Client: How does a nanobody grip a site where hydrophobic helix faces lie among acidic side chains, which are costly to pull out of water? My target is the molecular chaperone TorD from Eggerthella sinensis.

Target: MEQHEREEVTAVNAARKGFYEFLASVYKLELTDEQIATVATQALPLDDEYVGGGYAQVKEYLRHRDSGTRQELAVDYARVFLCAGMYEQMTAPPYESVYTSEEHLLMQDARDAVLAFYRGEELDLPADNTTPEDHLSFEFQFMAKLVERAQAALEAGDETRYEELCAKQRAFYDEHLAPWVPHLCADVRAYARTGFYRGIADVTEGFLKLEGEILALCARAA

Starting nanobody: DVQLVESGGGLVQAGGSLRLSCAASGFLFRLYRMYWGRQAPGKGREWVSDISGTGSRTYYASSVKGRFTISRDNAKNTLYLQMNNLKPEDTALYYCVKGGLVLVSSPEVWGQGTQVTVSS

Modelled complex:
Amino acid sequence: MEQHEREEVTAVNAARKGFYEFLASVYKLELTDEQIATVATQALPLDDEYVGGGYAQVKEYLRHRDSGTRQELAVDYARVFLCAGMYEQMTAPPYESVYTSEEHLLMQDARDAVLAFYRGEELDLPADNTTPEDHLSFEFQFMAKLVERAQAALEAGDETRYEELCAKQRAFYDEHLAPWVPHLCADVRAYARTGFYRGIADVTEGFLKLEGEILALCARAA
Amino acid sequence: DVQLVESGGGLVQAGGSLRLSCAASGFLFRLYRMYWGRQAPGKGREWVSDISGTGSRTYYASSVKGRFTISRDNAKNTLYLQMNNLKPEDTALYYCVKGGLVLVSSPEVWGQGTQVTVSS
């Protein structure tokens, strides 16, 4: 691989890792004031065909931010993702098992399957973790870690490990993200009250469309 | 050392067809959105069509939709524009354009262009 080609791959991997980490943080907890200010002021790829439209919606919402914005987002987060409120069926719980089990219940086969992936890379959740392992934030953090490790293998010239990590990214995407996350995004668009979370759903779905295209290129069947 | 070399232009009668090609080098072609722009005499540059890095998503200006087809061959680092049912208003210098790297904002790079002239 030529040096300029390595630089291009490195830039894409850095961006992919950053998107997974950002989205993980957005789904994990309600935003802090500092996070809101960062998203409102940071340069974003508004012209990108996959994520640009979703980010434009987020930036438009935040253009009108004020002292009440944090509370408004916290209420919307709790209602949509934590199922707080009187319309429980109009929510988008961010757990794989909710969308893939027969009963749409937490702690089903999806949790055990993702945990096997995490353990296959010797990754453990914090000892005090009370959140089911198939929460979208953990699944996105796992992808971010796989991208980081693949980048490290690329820099070390370890082609075998790089190919193994690319194949693992594709397997996790195909088995544990693609089957359900678009359904989550549709529910968020339908039930969120803020342009922030509707825009985040568009970013999430757009980013995953791009990921499907990238990972097909890396892990092509012989 | 980005290079974009357009070819396939020429003189054609209205209703005819041409296929433009763009040979690309100096970058990982498959990671970039690519597009065709054009510049008619006395006018500014105009976006015509673009295509995602994998070729899975295509977009067209309303003036060419249904007549033009953008495609790419990532194994050959080549971008194409099939132009059918050409009209005199399609007369322009056609440019291959390297768009942004996926997820990353980057400057556009324009080729030298290939002339398309459509006689009435």

Consultant: It has to cover the nonpolar surface while leaving the carboxylates with water or polar partners. All structures and outcomes here are computed, not measured. Numbering runs sequentially along each chain, without an antibody scheme.

At the start, the binder's CDR1 lies against target Glu5 and Glu8, CDR2 hydrogen-bonds to target Glu213, and CDR3 covers target Val12, Ala15, Phe19, Phe207 and Leu210.

Client: Do the binder mutations F27L+L103K weaken the interaction?

Consultant: Yes, they are predicted to weaken it. Binder Phe27 only grazes the target, but Leu103 nestles among target Ala15, Phe19, Phe207 and Leu210. The variant has no reliable pose. Burying lysine's charge is the likely problem, though neither mutation is tested alone.

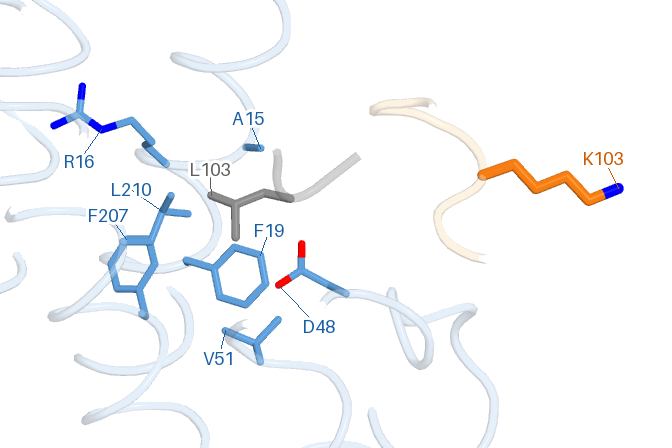
L103K is overlaid on the earlier pose near target Phe19, Phe207 and Leu210, with the old side chain gray, the new one orange and target residues blue. Only one of the repeated predictions is pictured each time, with dashes for its possible hydrogen bonds; the text goes by what most predictions agree on, which may be fewer bonds.

Client: Briefly, R30Y+L31D and binding?

Consultant: They impair predicted binding. Binder Arg30 rests on target Leu217, and binder Leu31 brushes target Glu8, Val9 and Val12. An aspartate near Glu8 could be repelled, and the pair makes the binder more negative against an acidic site. That is inference, since the variant's placement is uncertain.

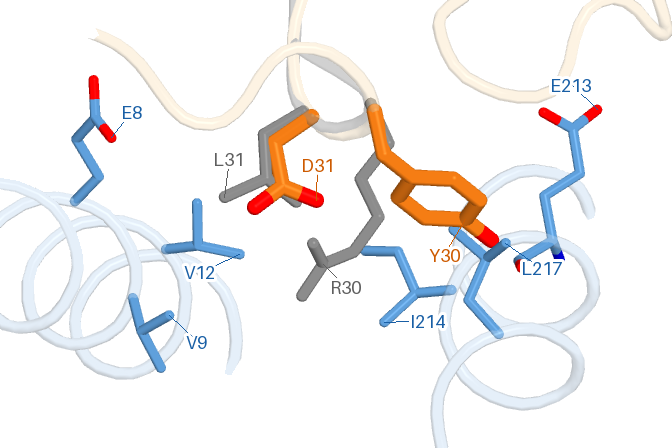
R30Y+L31D is overlaid on the earlier pose beside target Glu8, Val12 and Leu217.

Client: Evaluate the effect of L101G+V102Y+L103F on affinity.

Consultant: Predicted affinity decreases. Binder Leu101, Val102 and Leu103 form an aliphatic tip over target Val12, Phe19 and Leu210, and the variant finds no convincing fit. Glycine may loosen the loop, or the rings may be too bulky.

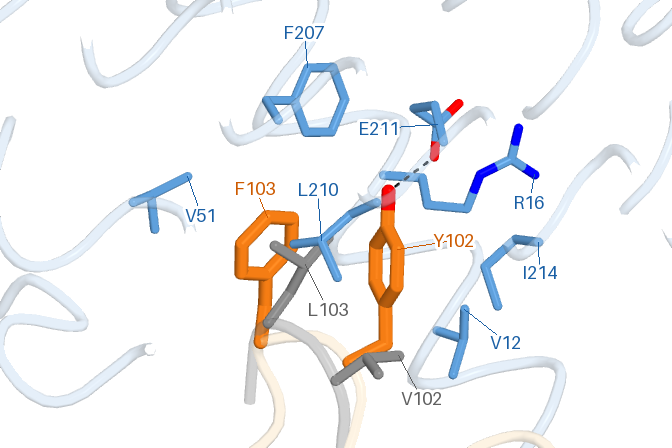
V102Y+L103F is shown with target Val12, Phe207 and Leu210.

Client: Does T54R+V102A weaken the interaction?

Consultant: Yes, the modelled interaction weakens. Binder Thr54 hydrogen-bonds to target Glu213 and touches Leu217, while binder Val102 spans target Val12 and Leu210. The new contacts cannot be trusted, but arginine may be too long to replace threonine's close hydroxyl bond, and alanine offers less nonpolar surface.

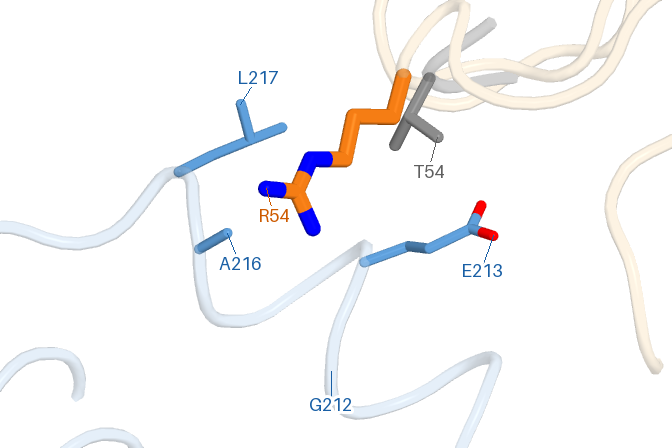
T54R appears beside target Glu213 and Leu217.

Client: In brief, L28M+R57F+L101I and binding?

Consultant: Predicted binding suffers. Binder Leu28 lies on target Glu5 and bonds through its backbone to Glu8. Binder Arg57 touches target Tyr50, close to the like charge of Lys209, and binder Leu101 covers target Val12. Although phenylalanine removes that repulsion and the other swaps look mild, the variant has no dependable placement, and the cause is unclear.

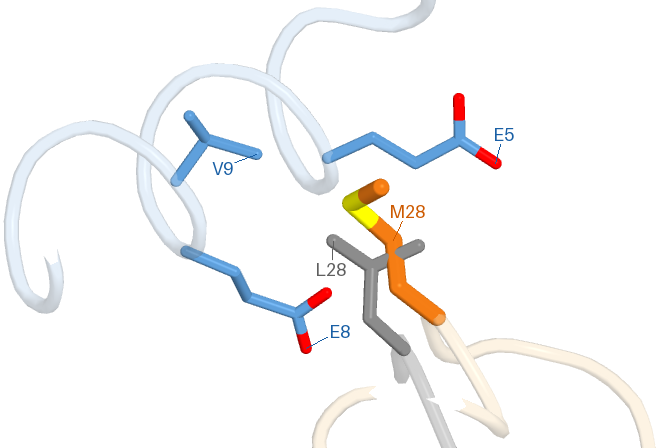
L28M is shown beside target Glu5, Glu8 and Val9.

Client: What does Y32H+V102P do to affinity?

Consultant: Computed affinity increases, and this becomes the working design. Binder His32 keeps tyrosine's hydrogen bond and packing with target Glu8. Binder Pro102 stays on target Leu210 but lacks valine's contact with Val12. The contacts don't explain the gain. Proline may stiffen CDR3 in a useful shape, but either mutation could be responsible.

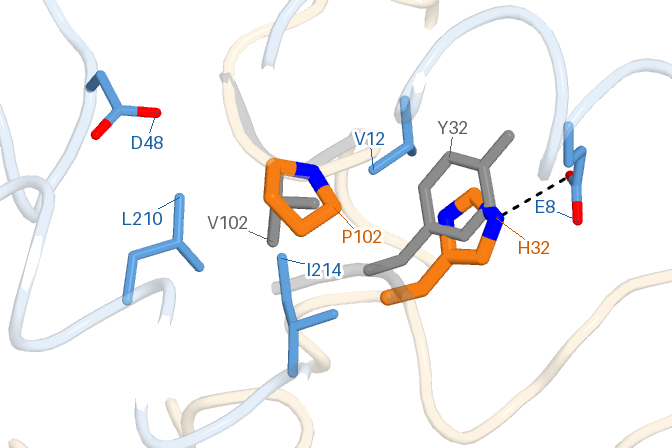
Y32H+V102P is shown with target Glu8, Val12 and Leu210.

Client: Does H32F+R33Y weaken the interaction?

Consultant: Yes, it is predicted to. Binder Phe32 still lies against target Glu8 but loses the hydrogen bond. Binder Tyr33 touches target Glu49 and Tyr50, giving up arginine's salt bridge to Glu49, which now also has binder Asp50 nearby. Lost polar partners and added repulsion plausibly outweigh the packing in this variant.

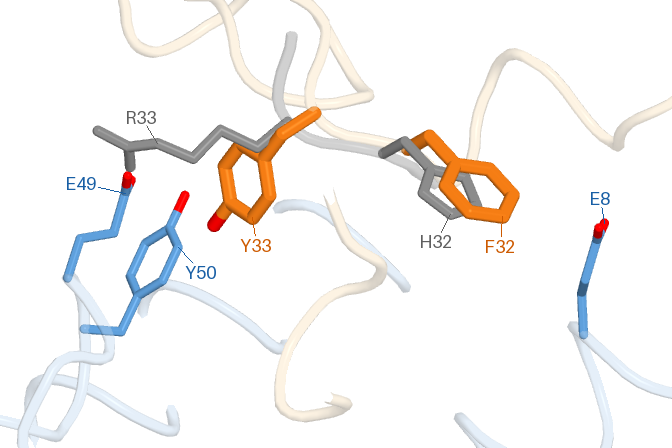
H32F+R33Y appears with target Glu8, Glu49 and Tyr50.

Client: Briefly, S56N+L103R and binding?

Consultant: They sharply impair predicted binding, leaving no credible pose. In the working design, binder Ser56 hydrogen-bonds to target Glu213, and binder Leu103 fills a pocket lined by target Ala15, Arg16, Phe19, Val51, Phe207 and Leu210. A charge in that mostly nonpolar space is again the suspect, although asparagine may also disturb the bond to Glu213.

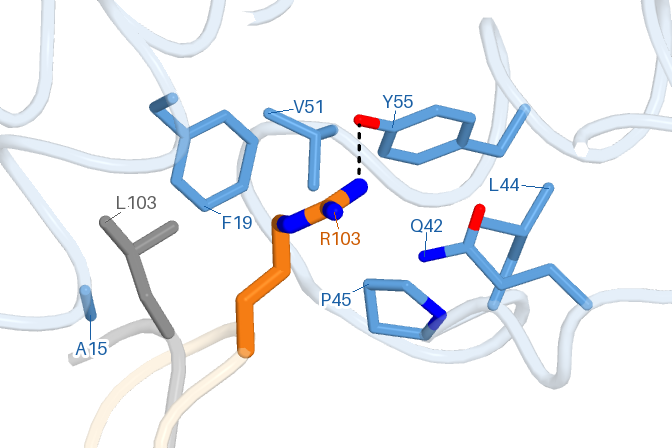
L103R is shown with target Ala15, Phe19 and Val51.

Client: Evaluate the effect of H32F+R33Y+G53Y on affinity.

Consultant: Predicted affinity increases, and all three enter the working design. The binder again gives up its side-chain hydrogen bond to target Glu8 and its salt bridge to Glu49, while still touching both. But where binder Gly53 has no lasting contact, Tyr53 lies against target Tyr50 and Leu210 and makes a backbone hydrogen bond to Glu213. Binder Thr54 adds a backbone bond to that glutamate too, and binder Leu31 and Pro102 settle onto target Val9 and Val12, respectively.

Since H32F+R33Y without it does worse, G53Y makes the difference here. Its ring probably covers exposed nonpolar surface and helps seat CDR2.

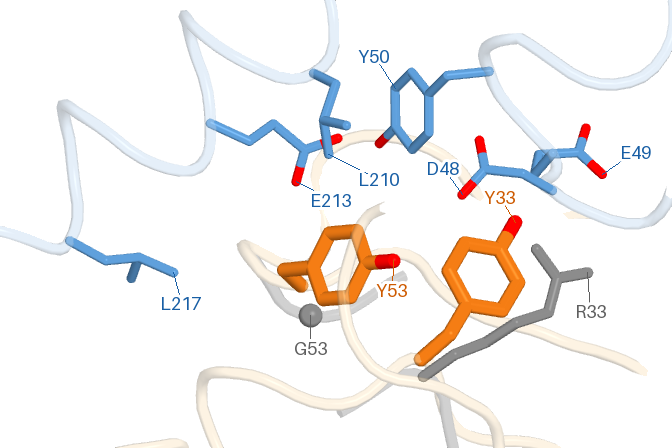
G53Y+R33Y appears with target Glu49, Tyr50, Leu210 and Glu213.

Client: Does Y33R+T54S weaken the interaction?

Consultant: No, the predicted interaction is essentially unaffected, and the working design stays as it is. Binder Arg33 trades tyrosine's packing on target Glu49 for a salt bridge. Binder Ser54 keeps both hydrogen bonds to target Glu213 but, lacking threonine's methyl, no longer touches Leu217. Binder Leu103 also loses target Val51. The gains and losses may simply cancel.

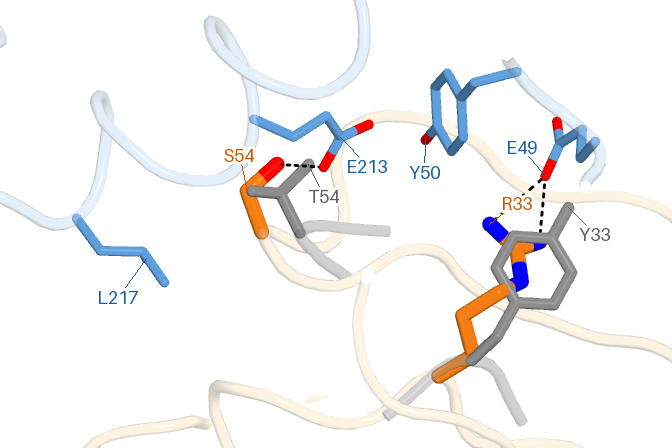
Y33R+T54S is shown with target Glu49, Glu213 and Leu217.

Client: In short, F32Y+P102V and binding?

Consultant: Predicted binding falls steeply. Binder Phe32 rests on target Glu8, and binder Pro102 now covers target Val12, Leu210 and Ile214. The variant cannot be placed with confidence, even though both mutations restore starting residues. The interface may have come to rely on proline's rigidity, or may no longer accommodate the tyrosine hydroxyl.

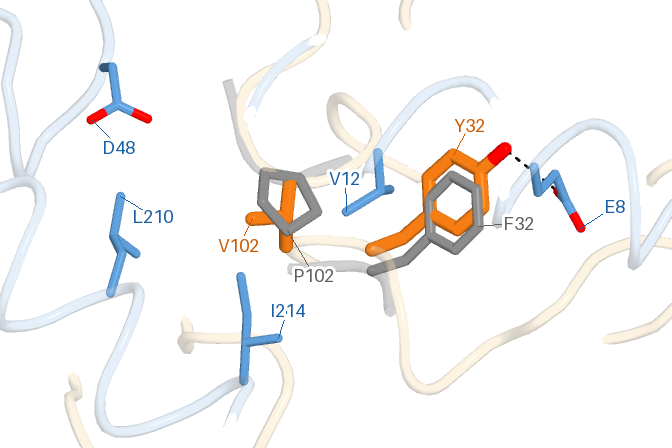
F32Y+P102V appears with target Glu8, Val12, Leu210 and Ile214.

Client: How does F27Y+Y53I+V104L affect affinity?

Consultant: Modelled affinity decreases. Binder Tyr27 stays as peripheral as phenylalanine, and binder Leu104 adds target Ala15 to valine's contact with Ala11. Binder Ile53 touches target Glu213 and Ile214, abandoning tyrosine's contacts with Tyr50 and Leu210 and the backbone bond to Glu213. Binder Tyr33 shifts from target Glu49 to Tyr50, and binder Pro102 loses target Val12. Losing the ring at position 53 is the likeliest cause, though it is not isolated.

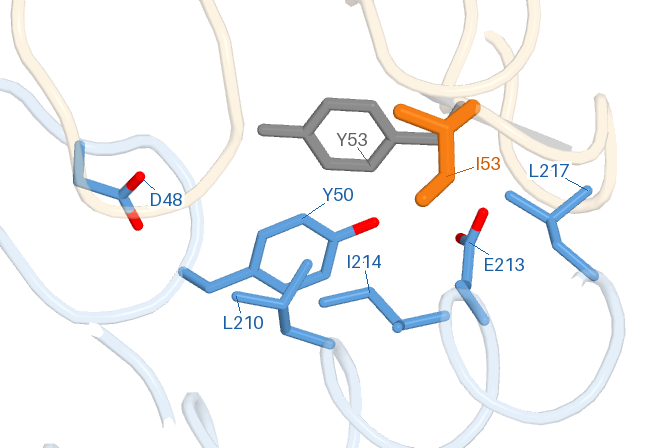
Y53I is shown among target Tyr50, Leu210, Glu213 and Ile214.

Client: Does T54K+R57V+L101K weaken the interaction?

Consultant: Yes, it is predicted to weaken it greatly. The mutations replace binder Thr54, with its two hydrogen bonds to target Glu213, binder Arg57, on target Tyr50, and binder Leu101, on target Glu8 and Val12. No trustworthy arrangement emerges. Lysines might seem to suit an acidic site, but they probably cannot reproduce a short hydroxyl bond or snug nonpolar packing.

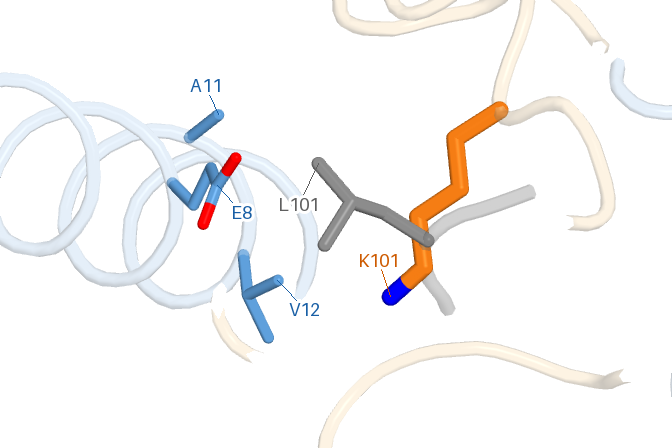
L101K is overlaid on the earlier pose near target Glu8, Ala11 and Val12.

Client: Briefly, Y59M+G100N and binding?

Consultant: They improve predicted binding, and both join the working design. Binder Tyr59 touches target Glu49, whereas Met59 has no regular partner. Binder Asn100 hydrogen-bonds to target Asp47, which glycine does not engage, and binder Ser105 gains a bond to the same residue. Giving that carboxylate two neutral donors is a plausible source of the gain, though methionine's share is unknown.

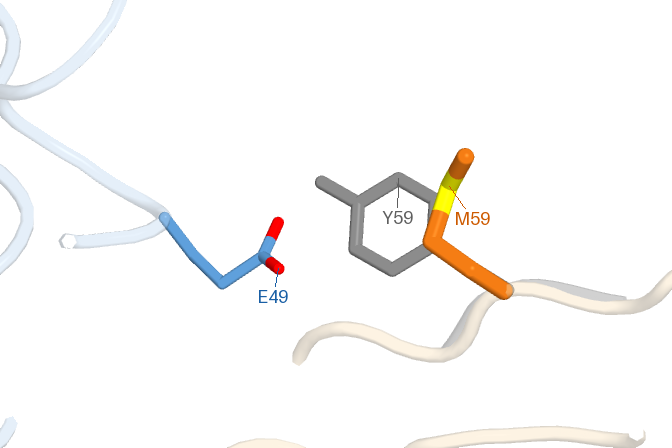
Y59M appears beside target Glu49.

Client: Evaluate the effect of T54H+S56R+L103R on affinity.

Consultant: Computed affinity drops sharply, and the variant's position on the target is unresolved. Binder Thr54 and Ser56 both hydrogen-bond to target Glu213, while binder Leu103 occupies the pocket by target Phe19 and Phe207. Larger side chains at the first spot and a charge at the second probably disrupt two anchors at once.

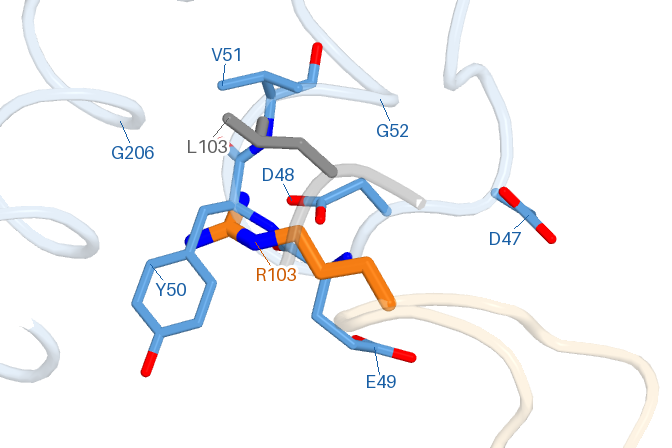
L103R is overlaid on the earlier pose near target Asp47, Asp48, Tyr50 and Val51.

Client: Does L28N+D50S weaken the interaction?

Consultant: Yes, the predicted interaction weakens. Binder Asn28 keeps leucine's contact with target Glu5 and the backbone bond to Glu8. Binder Ser50 removes aspartate's like charge near target Glu49 and makes no persistent contact itself. That looks harmless or helpful, so the contacts don't account for the loss. Either original residue might support the binder's own loop shapes.

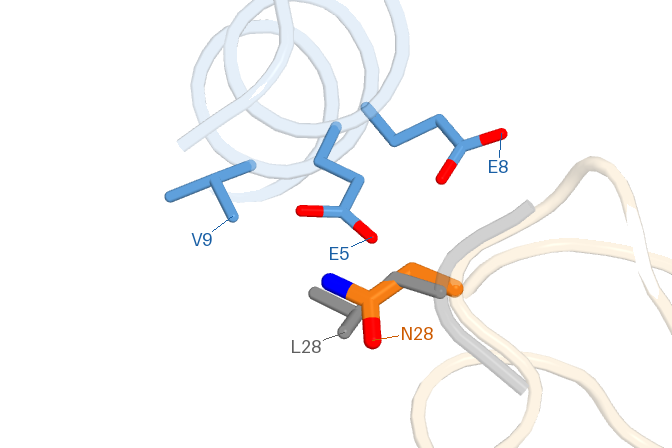
L28N is shown beside target Glu5, Glu8 and Val9.

Client: Which design comes out best overall?

Consultant: The working design carrying Y32F+R33Y+G53Y+Y59M+G100N+V102P relative to the start. It is predicted to bind far better than the starting nanobody, and its interface is modelled with confidence.

Final nanobody: DVQLVESGGGLVQAGGSLRLSCAASGFLFRLFYMYWGRQAPGKGREWVSDISYTGSRTMYASSVKGRFTISRDNAKNTLYLQMNNLKPEDTALYYCVKGNLPLVSSPEVWGQGTQVTVSS

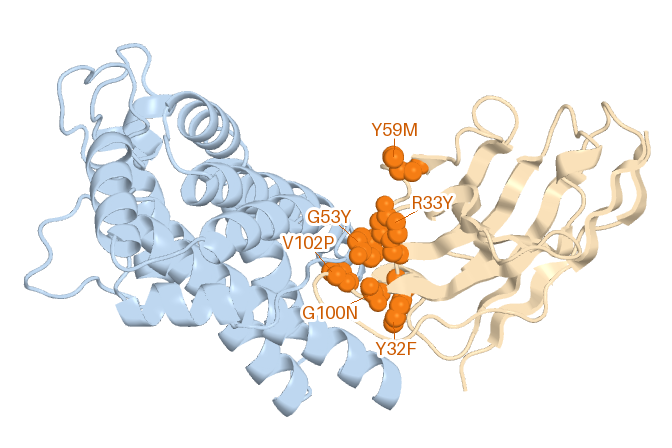
The whole final complex is shown with the target pale blue, the binder pale orange and the side chains that differ from the start as orange spheres.

Client: So what does this target want from a binder?

Consultant: The predictions favor a compact nonpolar CDR3 tip. Binder Leu101 and Pro102 cover target Val12, the proline also reaching Leu210 and Ile214, and binder Leu103 fills the pocket by target Phe19 and Phe207. In CDR2, they favor tyrosine at binder position 53, spanning target Tyr50 and Leu210. That is the most clearly isolated gain.

Around this core, they favor small neutral hydrogen-bond donors for the carboxylates: binder Ser52, Thr54 and Ser56 for target Glu213, and binder Asn100 and Ser105 for target Asp47. In CDR1, binder Leu28, Leu31 and Phe32 lay nonpolar surface along target Glu5, Val9 and Glu8, and binder Arg30 rests on target Leu217. Target Glu49 forms a salt bridge with binder Arg57 in the final design, and appears to tolerate either tyrosine or arginine at binder position 33.

The predictions disfavor variants that put charge at binder positions 101 or 103, crowd the CDR3 tip with rings, replace the hydroxyl side chains at 54 and 56 with larger ones, or make 28 or 31 polar. Those warnings come from combined mutations, so each is an inference. Although the site is acidic, the models favor matching each patch with nonpolar packing or a well-placed donor over simply adding positive charge.